# Side-chain preferences of an antibody Fv against a bacterial glutaredoxin domain

The target is a bacterial glutaredoxin domain-containing protein. Its site comprises a helix, the following loop and neighbouring strand residues.

Target sequence: MQNVTIYSTPICHFYQMAKEFFKAKNITYTEHDVASDLEKRKEMIEKSGQMSVPVILIGDELTVGFNRPKIAKMLGL

Starting antibody Fv: VH: QVQLVQSGAEVKKPGASVKVSCKASGYTFTDYGIHWVRQAPGQGLEWMGYINPKYGWKNYHQNFKDRVTMTRDTSISTAYMELSRLRSDDTAVYYCARAGVKDDVPTFPVPWGQGTTVTVSS VL: DIVMSQSPSSLSASVGDRVTITCKSSQSLSHGFLGDNALAWYQQKPGKSPKLLIYWADELVSGVPDRFSGSGSGTDFTLTISSLQPEDFATYYCQQLFFPNTFGQGTKLEIK

Predicted structure:
């Protein structure tokens, strides 16, 4: 339904929490490892204007970090 | 030459809103993000947020998220910052700044606009 | 938020002096991307907008005099002016680029 994209690193705690939440809610998502993929790192920074991970795009909305109530609202849950 | 030219000074009463414009020239407007930063008299710099002009994605500091709206009009290469429910402690110089050179992909603000003084007085 | 603490708050020095300004972050700035330090230094003169001097902690912006240099990593960062010039009178700020972006409180450099 909505496109969900995550930019993060493998060791990011918030990233692991986001994956667990999306899996529990049966949300499909595209993930990008910005530690190993320089072009996706540049893309994340251009889109969000900052270097923190995770950056989560849900449709036309962007959020930094994993705020569970906010992300549930963005997904219409 | 890359330039960001901001709208003129504003005087507002508490409770009002202000909308500051930032017109870009000398580069492709949609290729670089825009930061908004303010500076109260005699104080340091306070980051307010960021807008990606190509897609319109925004990223606000929590202190402003309920009162700030950042927009852009790509047809005239102009970014806007609107701050509502103004208080006297919103008196500051408001800056726009371009997010770095695209090929370097640092998001550090360079160059900066000349600043827009907003005075909020009762 | 990551707190950026600058030291000293103000400083008086003479033309030709070596000046050192420090910036300490409440969290490591190297965690983002394999050791990159998301730290910049700015110069601001009275009545003017800030000017970027240094990015990635130690990269000098093209056109900035090479008497300016940056160093440090993790949480402790330094801006050095090797031979102070009259035009270097200004306030200097550090900035970190994680979310939300934050600046240090500034260091006012006065020339004796």
């Amino acid at each position: 339904m909505q496109n969900v994209t995550i930019y993060s690193t493998p060791i990011c705690h918030f990233y692991q929490m986001a994956k667990e939440f999306f899996k529990a809610k049966n949300i499909t998502y595209t993930e990008h490892d910005v530690a190993s993929d320089l072009e996706k790192r540049k893309e994340m920074i251009e889109k969000s204007g900052q270097m923190s991970v995770p950056v989560i795009l849900i449709g036309d909305e962007l959020t930094v970090g994993f705020n569970r109530p906010k992300i549930a609202k963005m997904l219409g849950l | 030459q890359v330039q960001l030219v901001q709208s003129g000074a504003e005087v507002k009463k508490p409770g009002a809103s202000v909308k500051v414009s930032c017109k870009a020239s000398g580069y492709t407007f949609t290729d670089y993000g825009i930061h908004w930063v303010r500076q109260a008299p005699g104080q340091g710099l306070e980051w307010m947020g960021y807008i990606n002009p190509k897609y319109g994605w925004k990223n606000y500091h929590q202190n402003f998220k309920d009162r700030v709206t950042m927009t852009r009009d790509t047809s005239i290469s102009t970014a806007y910052m609107e701050l509502s429910r103004l208080r006297s402690d919103d008196t500051a110089v408001y800056y726009c700044a371009r997010a770095g050179v695209k090929d370097d992909v640092p998001t550090f603000p360079v160059p900066w606009g000349q600043g827009t003084t907003v005075t909020v007085s009762s | 938020d990551i707190v950026m603490s600058q030291s000293p708050s103000s400083l008086s020095a003479s033309v030709g002096d070596r000046v050192t300004i420090t910036c300490k972050s409440s969290q490591s700035l190297s965690h983002g991307f394999l050791g990159d330090n998301a730290l910049a230094w700015y110069q601001q003169k009275p009545g003017k907008s800030p000017k970027l001097l240094i990015y990635w902690a130690d990269e000098l912006v093209s056109g900035v005099p090479d008497r300016f240099s940056g160093s440090g990593s993790g949480t402790d960062f330094t801006l050095t002016i090797s031979s102070l010039q009259p035009e270097d009178f200004a306030t200097y700020y550090c900035q970190q680029l994680f979310f939300p972006n934050t600046f240090g409180q500034g260091t006012k450099l006065e020339i004796k």

Numbering is sequential along each chain. Initially, heavy-chain CDR-H2 hydrogen-bonds to the backbone of target E46 and S48, while light-chain residues gather around target M51. All structures and binding effects are computed from models, not measured.

## 1. Heavy-chain Y55K and light-chain H31D

The predicted effect of this pair on binding is strongly favorable. Light-chain H31 has no stable contact, whereas D31 forms a salt bridge with target R41. Heavy-chain position 55 goes from grazing target K47 to grazing D60. Charge complementarity plausibly helps, though neither edit is isolated. This mutant becomes the working design.

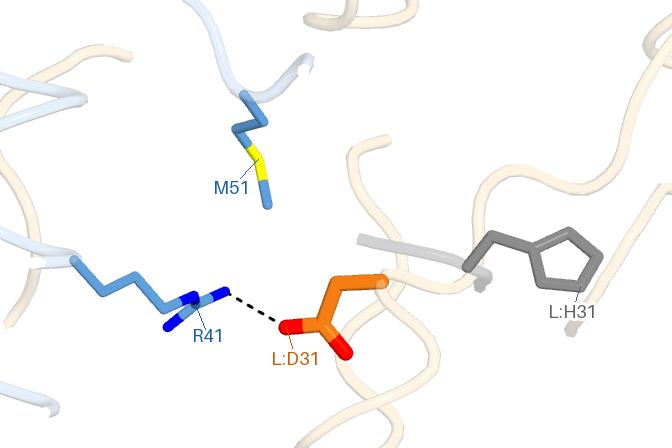
Light-chain H31D beside target R41 and M51, with the old side chain gray, the new one orange and target residues blue. Each close-up shows one of several predicted models, with close polar atoms joined by dashes; a bond that most other predictions lack is treated as absent in the text.

## 2. Heavy-chain D103E

With D103E, predicted binding is essentially unaffected. Neither acidic side chain engages the target from this CDR-H3 position, and new packing of light-chain F33 against target I11 brings no evident benefit. The edit is not retained.

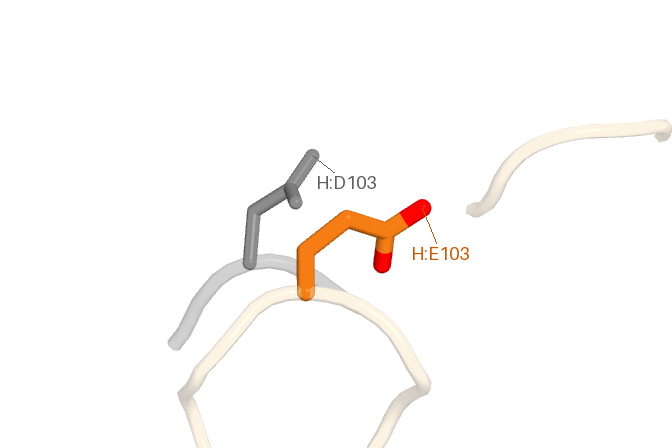
Heavy-chain D103E, with no target residue close enough to draw.

## 3. Light-chain F99Q

The expected effect of F99Q is that binding gets stronger. Both residues make backbone hydrogen bonds with target Q50 and S52 and rest against Q50 and V64, so the contacts do not explain the gain. An amide may suit this partly polar patch better than an aromatic ring. The edit joins the working design.

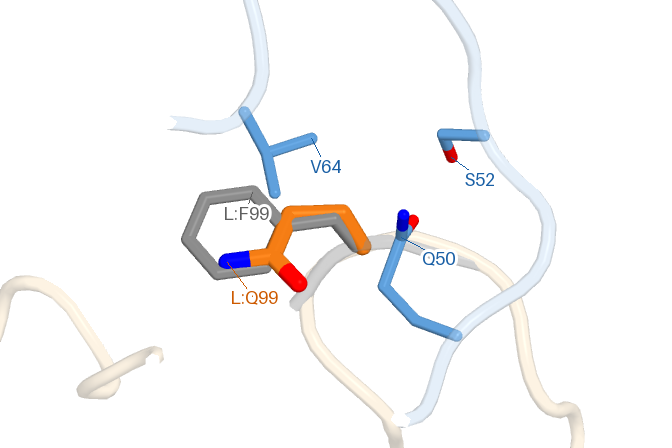
Light-chain F99Q with target Q50, S52 and V64.

## 4. Light-chain L97V and F98N

Relative to the working design, modelled affinity following these edits decreases sharply. Light-chain V97 preserves the backbone bond with target M51 and adds packing there, but N98 loses M51, retaining only S52. Separating a ring from methionine may be costly, although either edit could contribute. Both are discarded.

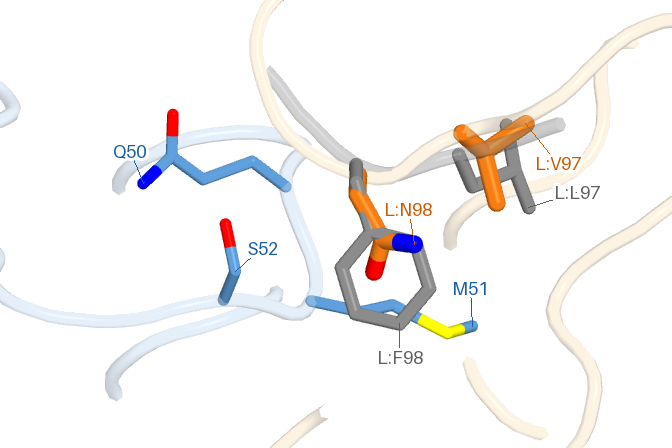
Light-chain L97V and F98N with target Q50, M51 and S52.

## 5. Heavy-chain G33L and W57I

Predicted affinity after these edits is greatly reduced. Beforehand, heavy-chain W57 lies against target K47, D60 and L62, while heavy-chain G33 has no persistent partner. The mutant cannot be placed reliably, so contacts offer no explanation. The working design stands.

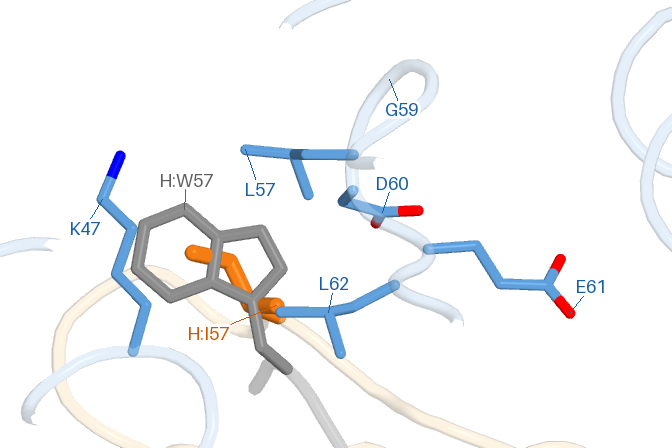
Heavy-chain W57I near target K47, L57, D60 and L62.

## 6. Heavy-chain V101T and light-chain P100N

This mutant is predicted to bind the target worse. Heavy-chain position 101 stays out of contact. Light-chain N100 newly brushes target Q50, while its neighbour Q99 loses its bond and packing there. Proline may hold CDR-L3 in shape, but the edits are confounded. Neither is kept.

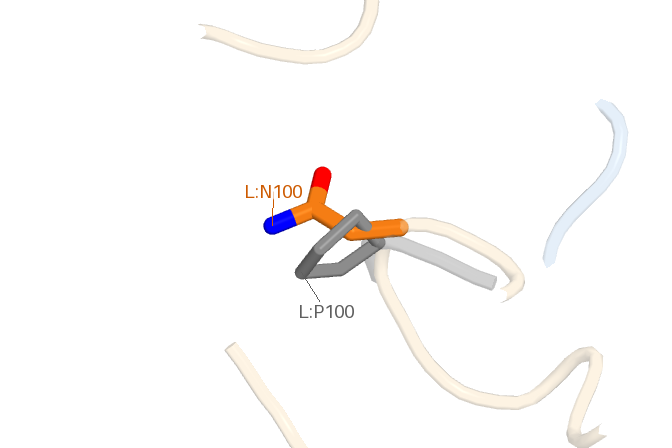
Light-chain P100N, with no target residue within drawing range.

## 7. Heavy-chain K58R

The computed effect of K58R on binding is essentially null. Both side chains are positive and only skim target L62, which probably explains the tolerance. The working design keeps lysine.

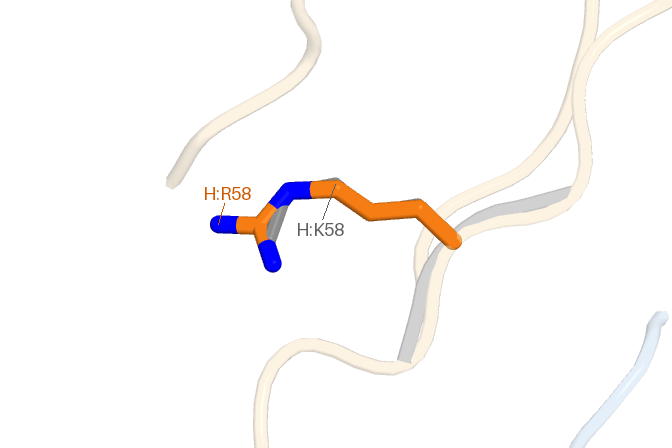
Heavy-chain K58R, with no target residue near enough to show.

## 8. Heavy-chain W57I

With W57I alone, predicted binding suffers severely. Isoleucine retains target K47 and L62 but exchanges D60 for L57, and the pose shifts. Despite new polar contacts from heavy-chain K54 and K58, heavy-chain N59 loses its bond to target S48, and packing against target I45 and G49 diminishes. The broad indole apparently helps seat the antibody, and it stays.

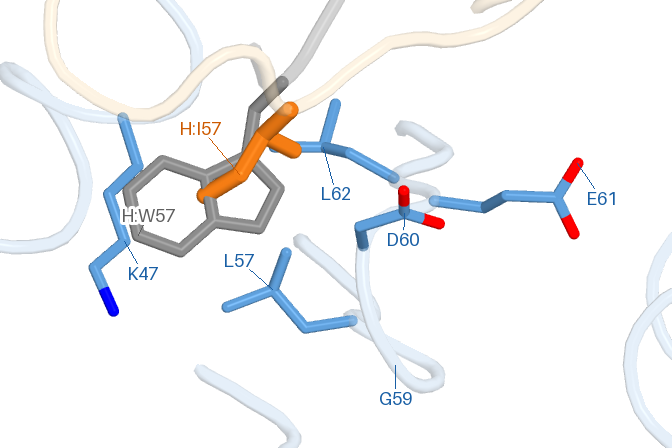
Heavy-chain W57I with target K47, L57, D60 and L62.

## 9. Heavy-chain D103E and light-chain Q99V

The expected effect of this pair is that binding gets much weaker. Heavy-chain position 103 remains unengaged. Light-chain V99 still rests against target Q50 but lacks the backbone bond to it. Since D103E alone is neutral in mutant 2, valine is the likelier cause. Both edits are dropped.

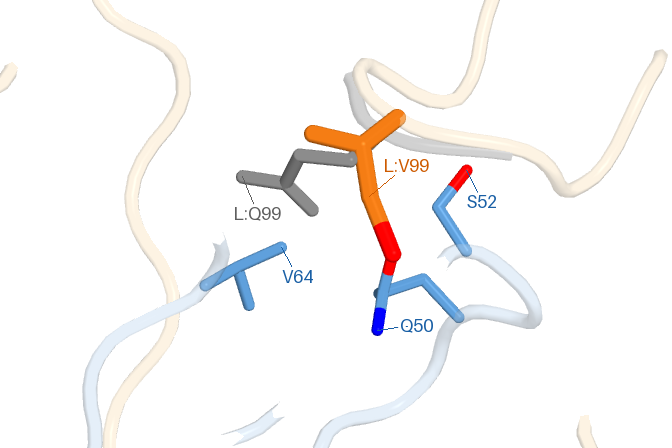
Light-chain Q99V with target Q50, S52 and V64.

## 10. Heavy-chain G100S and light-chain P100N

Against the working design, computed affinity following these edits decreases. Neither original residue contacts the target steadily, and only light-chain N100 gains a glancing contact, with target Q50. However, heavy-chain T107 and light-chain Q99 lose their bonds to target G49 and Q50, respectively. Replacing glycine and proline may disturb loop geometry. Neither edit is adopted.

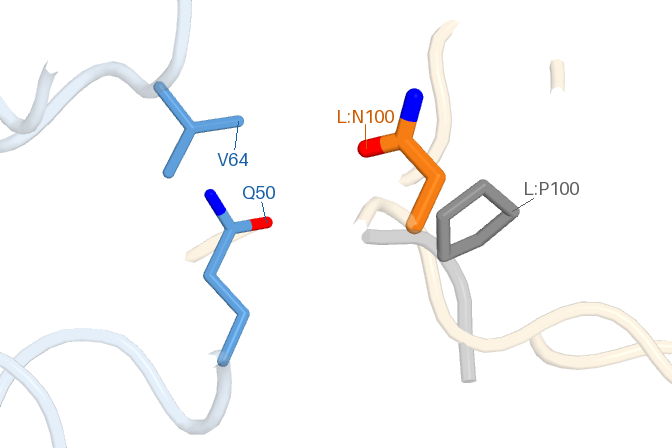
Light-chain P100N with target Q50 and V64.

## 11. Heavy-chain T107K and light-chain F98L

Modelled affinity after this pair is much reduced. Heavy-chain T107 touches target I45 and G49 and hydrogen-bonds to the G49 backbone, whereas lysine keeps only I45. Light-chain L98 preserves packing with target M51 and S52 and adds backbone bonds. Losing the small hydroxyl side chain, the ring or both may outweigh those additions. The mutant is set aside.

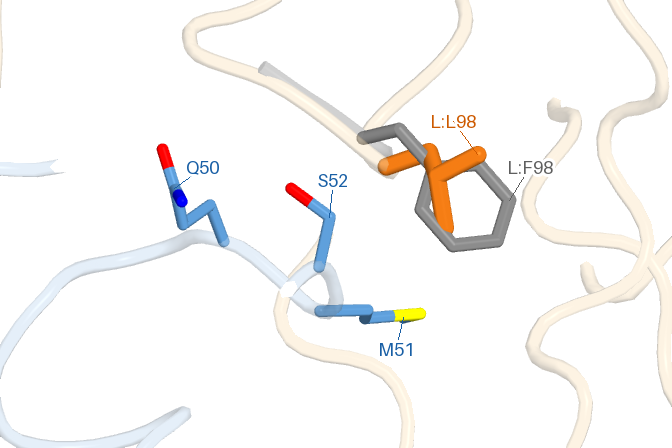
Light-chain F98L with target Q50, M51 and S52.

## 12. Light-chain F98Y

The F98Y mutant is predicted to bind worse. The ring still meets target M51 and S52, but light-chain Q99 loses its backbone bonds with target Q50 and S52. Accommodating the hydroxyl may displace the loop. Phenylalanine is retained.

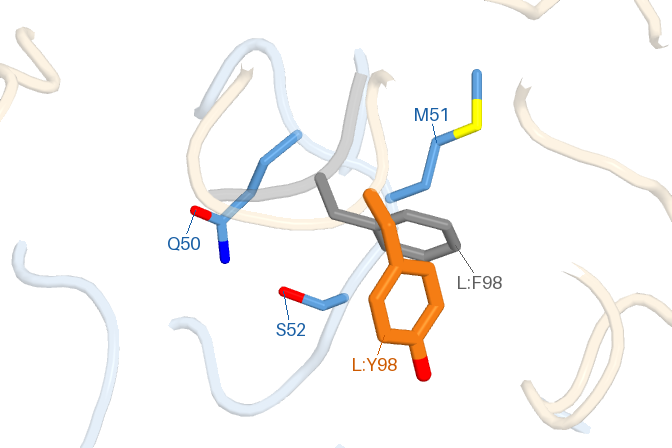
Light-chain F98Y with target Q50, M51 and S52.

## 13. Heavy-chain T107R and light-chain Q99I

The predicted effect of this pair is strongly unfavorable. Both original residues hydrogen-bond to the target loop spanning G49 to S52. Bulky arginine and branched isoleucine may fit it poorly, but no trustworthy pose emerges to support that inference. The working design is unchanged.

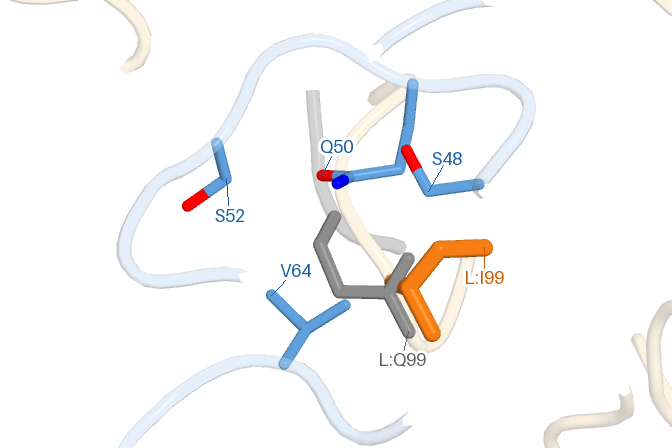
Light-chain Q99I near target S48, Q50, S52 and V64.

## 14. Heavy-chain W57E and light-chain D31Q

With these edits, modelled binding suffers. Heavy-chain E57 gains a salt bridge with target K47 but gives up D60 and L62, while light-chain Q31 loses the bridge to target R41. The new charge pair seemingly cannot repay the combined losses. Neither edit is carried forward.

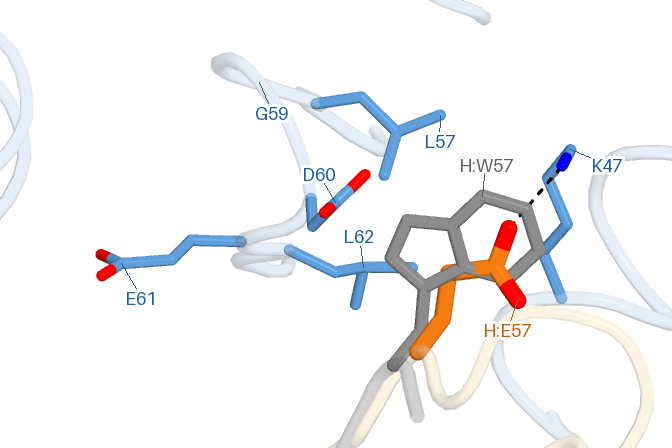
Heavy-chain W57E with target K47, L57, D60 and L62.

## 15. Heavy-chain W57Q and light-chain F98I

The expected effect here is that binding gets far weaker. Heavy-chain Q57 trades target D60 for L57, and light-chain I98 merely grazes target M51 and S52, where phenylalanine packs. Heavy-chain T107 also loses its bond to target G49. Removing both aromatics probably loosens the fit, and the mutant is discarded.

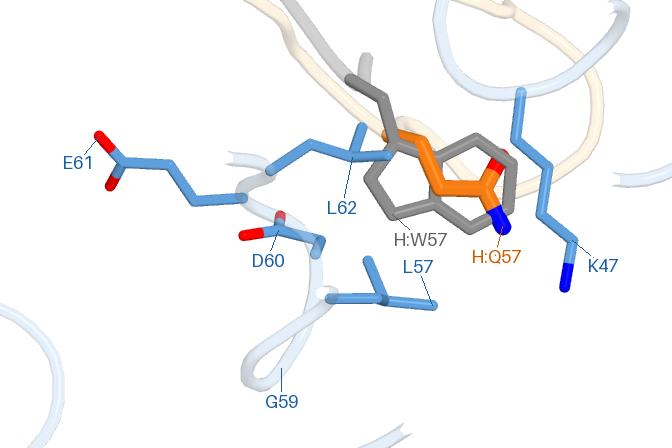
Heavy-chain W57Q with target K47, L57, D60 and L62.

## 16. Light-chain Q99V

Relative to the working design, predicted affinity following Q99V alone decreases steeply. Valine lies against target Q50, S52 and V64, but the backbone bonds seen with glutamine disappear. Branching close to the main chain may disfavor their geometry. Glutamine stays.

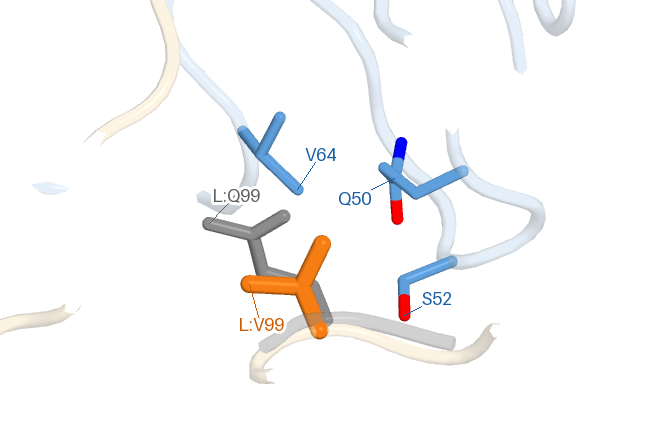
Light-chain Q99V beside target Q50, S52 and V64.

## 17. Heavy-chain N59T

Computed affinity after N59T is greatly reduced. Threonine maintains the bond to the backbone of target S48 and adds packing against V64, so local contacts do not explain the decline. Elsewhere, light-chain D36 loses its salt bridge with target R41, suggesting an indirect cost. The edit is not kept.

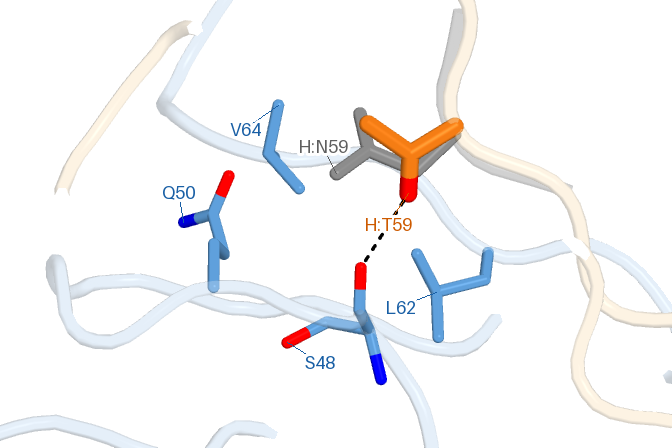
Heavy-chain N59T with target S48, Q50, L62 and V64.

## The final design and what the target favors

The best design carries heavy-chain Y55K with light-chain H31D and F99Q, and is predicted to bind far better than the starting Fv.

Final sequence: VH: QVQLVQSGAEVKKPGASVKVSCKASGYTFTDYGIHWVRQAPGQGLEWMGYINPKKGWKNYHQNFKDRVTMTRDTSISTAYMELSRLRSDDTAVYYCARAGVKDDVPTFPVPWGQGTTVTVSS VL: DIVMSQSPSSLSASVGDRVTITCKSSQSLSDGFLGDNALAWYQQKPGKSPKLLIYWADELVSGVPDRFSGSGSGTDFTLTISSLQPEDFATYYCQQLFQPNTFGQGTKLEIK

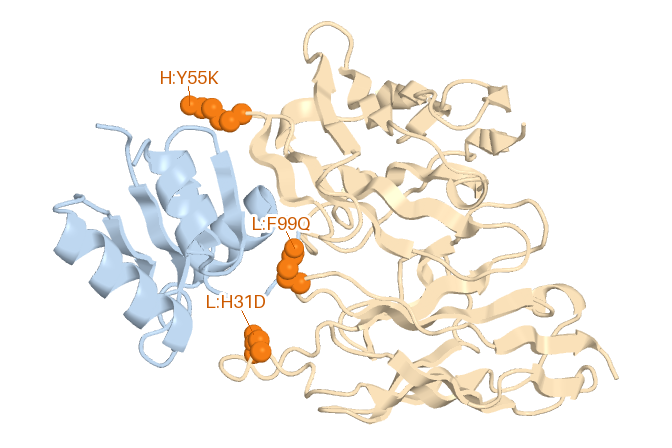
The final complex, with the target pale blue, the binder pale orange and side chains that differ from the start as orange spheres.

The confidently modelled interface centres on the target backbone from E46 to S52. Heavy-chain Y50, N52, N59 and T107 hydrogen-bond along this stretch, as do light-chain L97 and Q99. Here the predictions favor asparagine over threonine at heavy-chain 59, and glutamine over phenylalanine or valine at light-chain 99. A small hydroxyl residue appears to suit heavy-chain 107, although its replacements occur only in paired edits.

Around this centre, the predictions favor tryptophan at heavy-chain 57, against target K47, D60 and L62, and phenylalanine at light-chain 98, against target M51, where even tyrosine does worse. Acidic light-chain D31 and D36 complement target R41.

The predictions argue against replacing either aromatic or placing β-branched residues at heavy-chain 57 and 59 or light-chain 99. More tentatively, they disfavor long basic side chains at heavy-chain 107 and the loss of light-chain P100. Conservative exchanges at peripheral heavy-chain 58 and 103 offer no predicted gain.